The target was a UspA domain-containing protein.

Target sequence: MFEIKPKRFHRILVGVDDAPDARAAFAYAVDKAVRDNSELGIVSIYETSGVNVYQFLDKDFTHSSREEMEKRIDQYVQAAIDYGVDPKKITAIVDQGERPAERICNHVIPEFEPDLLIVGSIGKSGSRKTVGSQASYMVKHAGTSVFVIRTNQDAAE

Starting binder sequence: MDRRGGARILSAEYDPETGTHYFVLELPDATIYLRFPSPTDSEEDRALAEATARDTEDRFDELLAQ

Folding the sequences together gives this model.
Amino acid sequence: MFEIKPKRFHRILVGVDDAPDARAAFAYAVDKAVRDNSELGIVSIYETSGVNVYQFLDKDFTHSSREEMEKRIDQYVQAAIDYGVDPKKITAIVDQGERPAERICNHVIPEFEPDLLIVGSIGKSGSRKTVGSQASYMVKHAGTSVFVIRTNQDAAE
Amino acid sequence: MDRRGGARILSAEYDPETGTHYFVLELPDATIYLRFPSPTDSEEDRALAEATARDTEDRFDELLAQ
Repeated sequence: MFEIKPKRFHRILVGVDDAPDARAAFAYAVDKAVRDNSELGIVSIYETSGVNVYQFLDKDFTHSSREEMEKRIDQYVQAAIDYGVDPKKITAIVDQGERPAERICNHVIPEFEPDLLIVGSIGKSGSRKTVGSQASYMVKHAGTSVFVIRTNQDAAE
Repeated sequence: MDRRGGARILSAEYDPETGTHYFVLELPDATIYLRFPSPTDSEEDRALAEATARDTEDRFDELLAQ
């Protein structure tokens, strides 16, 4: 038969955490939002469980506070604007929790009401053998389409 | 760049436990897992999900090629 057109998504939510997978997810989400003329939600969920190893290894990110997380997400907002997303269509969401997937599905999604969730496959140092448990949770509980991005370039991180 | 003669969609299946059409796309620099909710396995939803997956592949490949 003839070509079936791709689904348009009207409210896209993207999870960001500076990992390569999440940066790739962000790049795609921003481009898709421009092409579909979508509302774009940018969400960052940071764990507050006292894991300071990431901050210790990244000297430019030496403090873990709500204000610093909001400053970080503002950089993502500005990048989306620079790419062409209408600033009036961007919602920045900073939240904290021990299980980011649960927080996204049970709190962020009901409030933002996306029809597409885009996330990276693995955060900081998880296994790369399978899609992580967070992605599995989101597929089961998000109620929306879910795209999980995994980069295959592991040359040095 | 195409590194194989096969389709870029590695797998396409329906998972009745989660009620989801599932696609795996393999690109030179990325693997993309796409899940589309579909309470029942319908041909229309599968075709729409596949068209969407193909568009996602094309767009993502173009973005990475920059």

All structures and outcomes described here were computed by a prediction model, not measured, and may not reflect real binding.

Think of A51W with T56R, both in the binder's helix, as a large downgrade to predicted binding. In the starting design, A51 had rested against target I4, while T56 had hydrogen-bonded to target Y28 and packed against Y28 and F147. The variant could not be placed on the target with confidence. Both new side chains were much larger and may have crowded the interface, but their effects could not be separated. The starting design remained the parent.

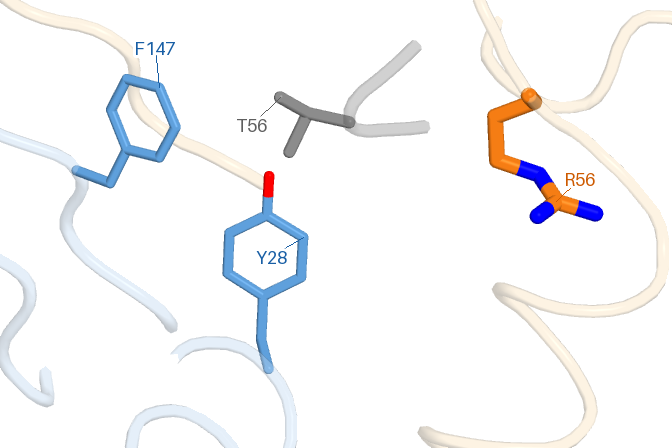
T56R near target Y28 and F147, with the variant laid onto the parent's pose, the old side chain in gray, the new one in orange and target residues in blue. Dashes in these pictures mark polar contacts in a single prediction; a bond that most other predictions lack is treated as absent in the text.

In the variant carrying the helix mutations D55E and R59Y, the predicted interaction with the target was greatly strengthened. Binder R59 had formed a salt bridge with target D31 but lay close to the like charge of target R35. Y59 packed against target D31, K32 and R35, hydrogen-bonding to D31 and the backbone of K32. An uncharged ring plausibly suited this patch of mixed charges. Binder E55 still touched target P6 but lacked the aspartate's salt bridge with K32. Both mutations passed into the new parent, their separate contributions unresolved.

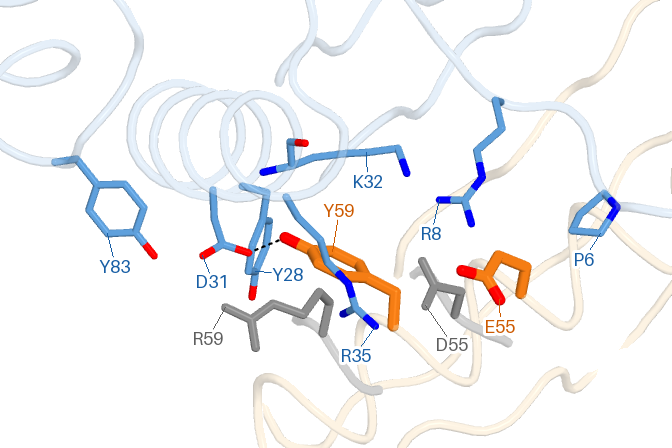
R59Y and D55E with target residues including P6, Y28, D31, K32 and R35.

Introduced into the binder loop before its third strand, D29K was a major setback for predicted binding. The lysine kept the backbone hydrogen bond to target N152, so the local contact did not explain the result. Elsewhere, binder Y59 lost its hydrogen bond to target D31, and binder Y33 its packing against target R150. Reversing the charge near R150 may have been unfavorable. The parent was retained.

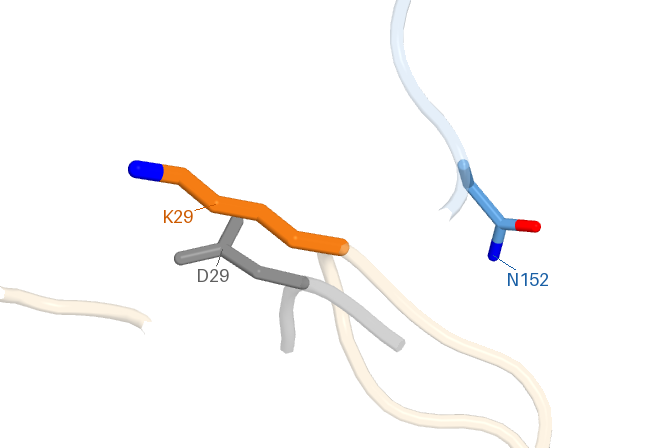
D29K beside target N152.

F36V in the third strand, together with L63V in the helix, amounted to a steep downgrade in modelled binding. Binder F36 had packed against target F9, S145 and F147, whereas V36 made no steady contact. V63 still touched target Y28 and added R35. The pose shifted, and the backbone bond to target R150 passed from binder T31 to residues earlier in the chain. Losing the aromatic ring may have let the strand slip, although the valines were not tested separately. Neither was kept.

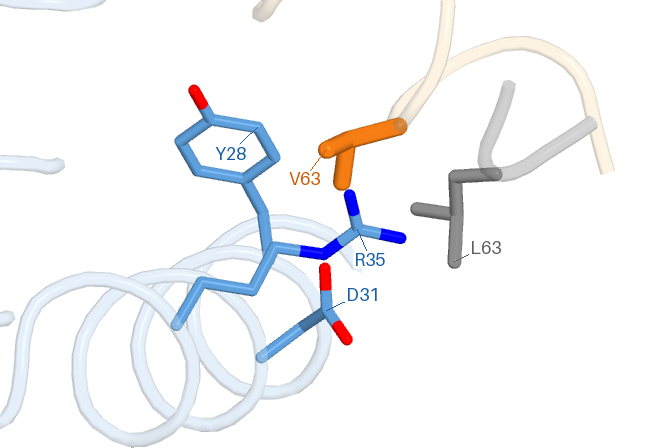
L63V with target Y28, D31 and R35.

With A51L and Y59D in the binder's helix, the computed interaction was greatly weakened. L51 added target K5 to the alanine's contacts with I4 and P6. D59 formed a salt bridge with target R35, but lost the tyrosine's hydrogen bonds and placed a negative charge near target D31. This mirrored the original arginine: either charge seemed to meet both a partner and a repelling neighbor. The leucine's share of the loss was unknown, and the pair was discarded.

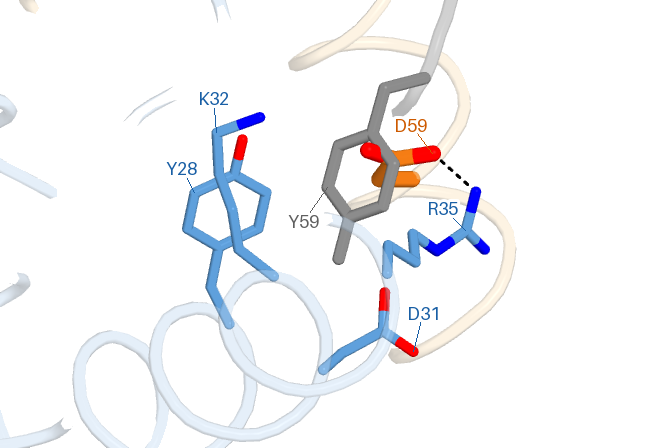
Y59D with target Y28, D31, K32 and R35.

Introduced together, Y33L in the strand and L63R in the helix were a severe setback for predicted binding. Binder Y33 had packed against target V131, V148 and R150 and hydrogen-bonded to R150. L33 retained only the packing and backbone bond with V148. Binder L63 had lain against target Y28, but R63 found no steady partner. Either loss could have mattered, and the parent stood.

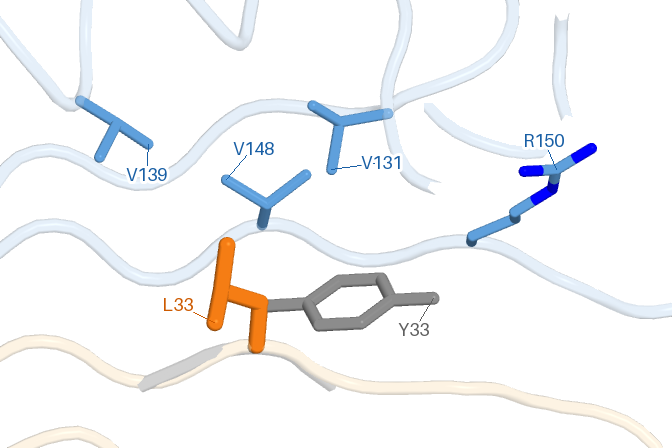
Y33L with target V131, V139, V148 and R150.

Think of A47G, in the binder's helix, as a neutral mutation for predicted binding. The alanine had only grazed target I4, and the glycine did the same, so the methyl group apparently contributed little. Binder F36 lost contact with target F9 and S145 without evident cost, a reminder that modelled contacts can change while the outcome holds. The mutation was not adopted.

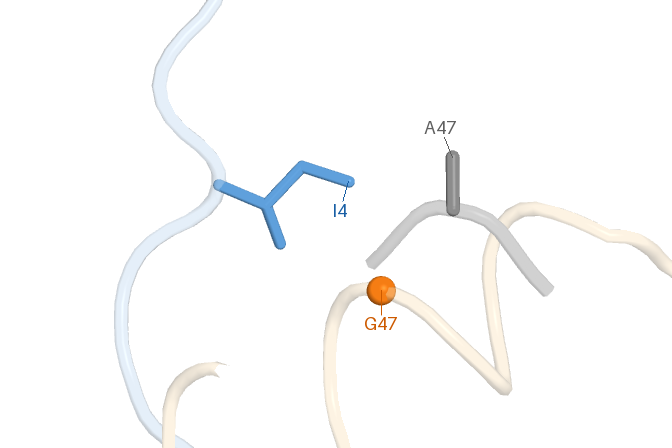
A47G near target I4, with the parent binder laid onto the variant's pose.

In the variant combining A30R in the strand with A47T in the helix, the modelled interaction was weakened. Binder R30 brushed target A24 and I149 as well as the alanine's neighbors R150, T151 and N152, but engaged none firmly. T47 packed against target I4, while binder T56 lost target F147 and binder L48 lost target P6. A positive charge near R150 or a branched residue in the helix might have been responsible. The parent was unchanged.

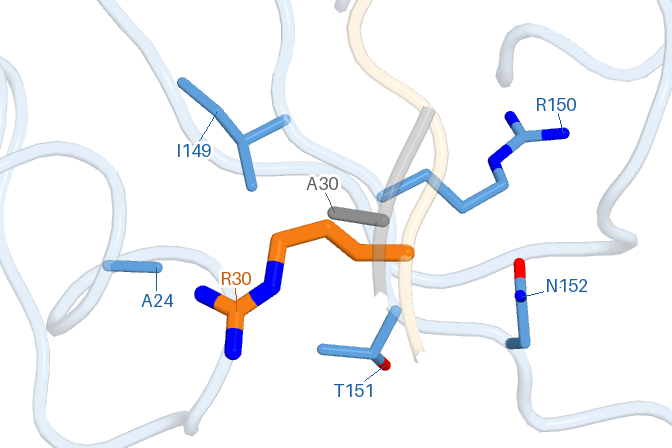
A30R with target A24, I149, R150, T151 and N152.

Made alone in the binder's helix, Y59V was a large setback for expected binding. The valine packed against target Y28, D31 and R35 but could not reproduce the tyrosine's hydrogen bonds to D31 and the K32 backbone. Since valine was also uncharged, avoiding repulsion was evidently not enough, and the tyrosine's reach and hydroxyl group probably mattered too. Y59 stayed.

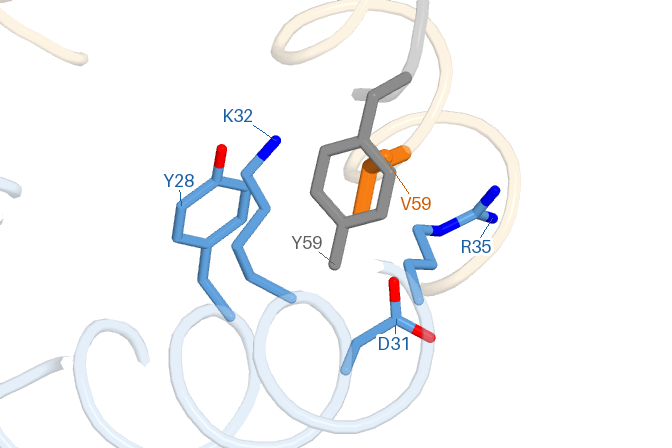
Y59V with target Y28, D31, K32 and R35.

Think of E55D, which restored the original helix residue, as an upgrade to predicted binding. Both side chains packed against target P6, and the earlier salt bridge with target K32 did not return, so the contacts offered no clear reason for the gain. This variant became the parent. It differed from the starting design only by R59Y, which identified the tyrosine as the source of the earlier improvement.

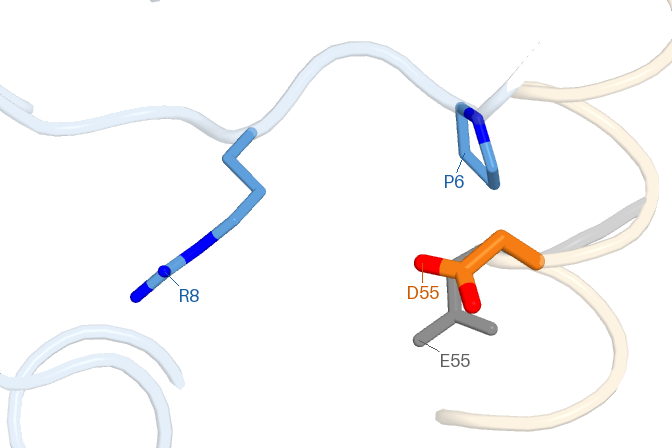
E55D with target P6 and R8.

In the variant with Y33W in the strand and R54L in the helix, the predicted interaction was severely weakened. No reliable pose emerged. Binder Y33 had packed against target V148 and R150, whereas binder R54 had made no steady target contact. The larger ring may have obstructed strand pairing, or the leucine may have disturbed the binder itself. Neither mutation was carried forward.

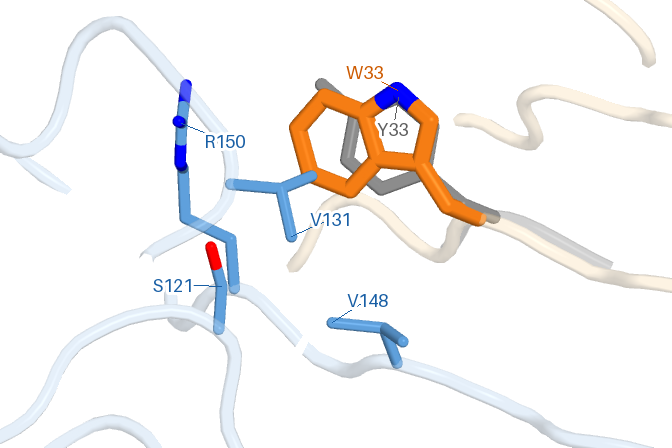
Y33W with target S121, V131, V148 and R150.

Introduced into the binder's helix, T56V was a major setback for computed binding. Valine, nearly the same shape as threonine, kept the contact with target F147 and added Y28. Binder D55 gained salt bridges with target K32 and R35, while binder T18 lost target V139 and K140, and binder I32 lost target Y28. These exchanges did not readily explain the loss. The threonine hydroxyl may have mattered, although it made no hydrogen bond to the target in this parent. T56 was retained.

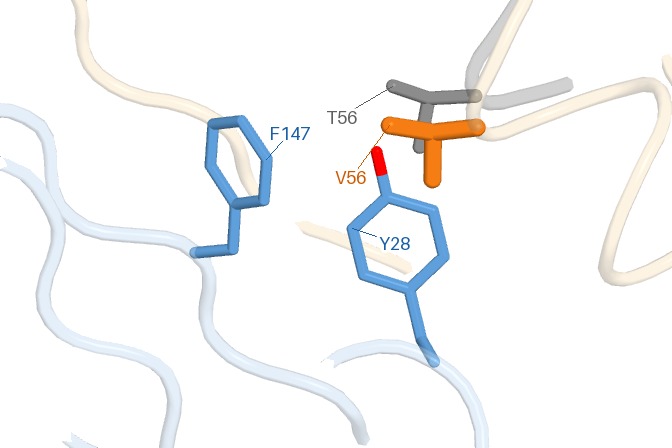
T56V with target Y28 and F147, the parent binder laid onto the variant's pose.

R35K, in the binder's third strand, can be thought of as neutral for predicted binding. Like the arginine, the lysine packed against target V139 and V146 and kept the backbone bond to V146. It also hydrogen-bonded to the backbone of target V139, A142 and T144, with no net benefit. Either long, basic side chain appeared to serve, and the parent kept its arginine.

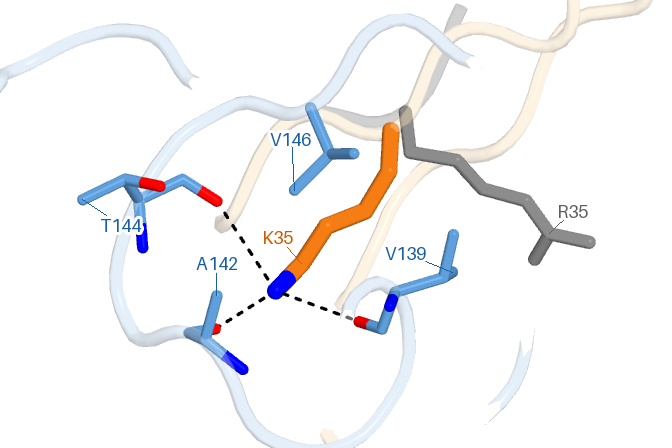
R35K with target V139, A142, T144 and V146.

In the I32R variant, altered in the same strand, the modelled interaction was drastically weakened. Binder I32 had packed against target Y28 and I149, and with arginine there the complex had no dependable pose. A long, charged side chain was probably hard to accommodate against this hydrophobic surface. The isoleucine stayed.

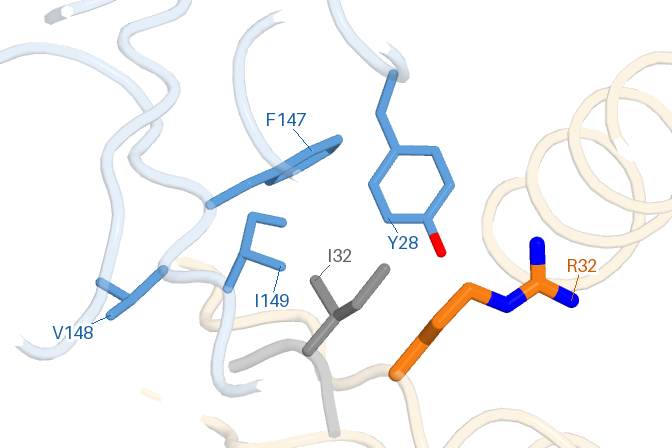
I32R near target Y28, F147, V148 and I149, with the variant laid onto the parent's pose.

Introduced by itself into the strand, Y33L was a neutral change for predicted binding. The leucine gave up the tyrosine's packing against target R150 but preserved the packing and backbone bond with target V148, which apparently sufficed. This pointed to L63R as the likelier cause of the earlier loss with both mutations, although the parents differed at position 55. The leucine was not adopted.

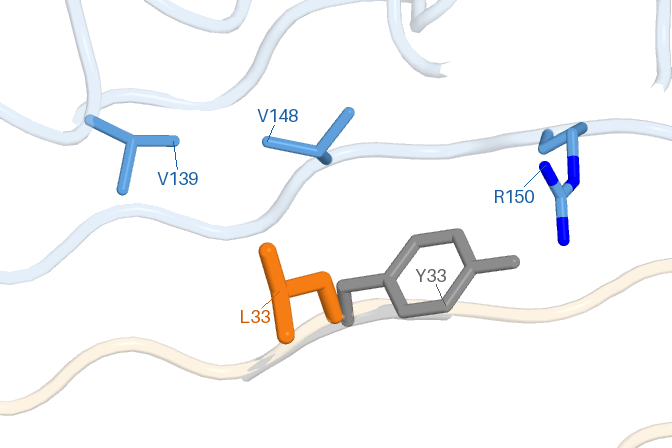
Y33L with target V139, V148 and R150.

Think of E17R in a binder loop, with T52S in the helix, as a large downgrade to expected binding. Position 17 only skimmed target K140 with either side chain, but now brought a like charge near it. Binder S52 kept the threonine's hydrogen bond to the backbone of target K7 and touched P6, but no longer packed against F9. The charge reversal, the missing methyl group or both could have been responsible. The parent was retained.

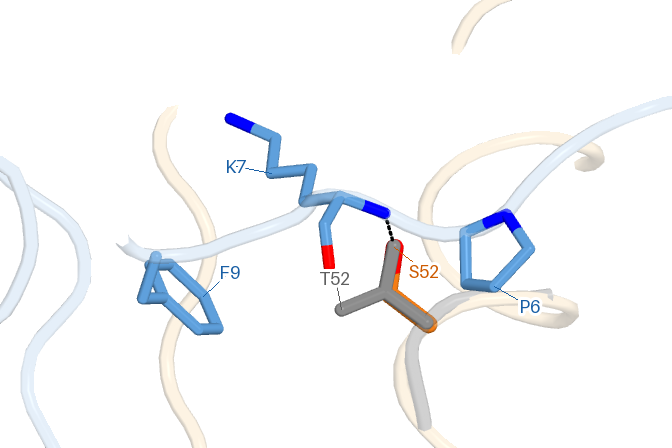
T52S with target P6, K7 and F9.

The best design overall was the one produced by E55D. It carried R59Y as its only net mutation, had a confidently modelled interface, and was predicted to bind far better than the starting design.

Final binder sequence: MDRRGGARILSAEYDPETGTHYFVLELPDATIYLRFPSPTDSEEDRALAEATARDTEDYFDELLAQ

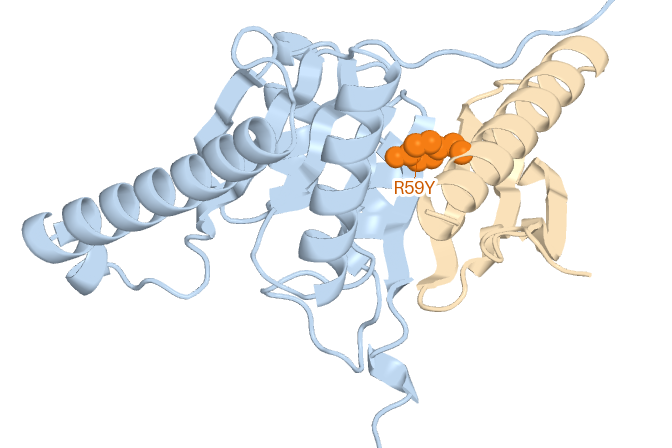
The whole final complex, with the target in pale blue, the binder in pale orange and the side chain that differs from the start as orange spheres.

The predictions favored a binder that paired a strand with the target's own, through backbone bonds from binder D29, T31, Y33 and R35 to target N152, R150, V148 and V146, respectively. Along that strand, they favored hydrophobic side chains: I32 against target Y28 and I149, L34 against F147, and probably the ring of F36 against F9 and F147. Binder position 33 accepted tyrosine or leucine, and position 35 arginine or lysine.

On the binder's helix, the clearest preference was for tyrosine at 59, able to pack and hydrogen-bond among target D31, K32 and R35, where arginine, valine and probably aspartate fared worse. Aspartate was favored over glutamate at 55, and threonine over valine at 56. Less directly, the results supported a small residue at 51 by target I4 and P6, threonine at 52 by K7 and F9, and leucine at 63 by Y28. The predictions argued against a charge at binder position 32 or 59, lysine at 29 and, more tentatively, added bulk at 33, 51 or 56. Extra contacts alone were no assurance of better predicted binding.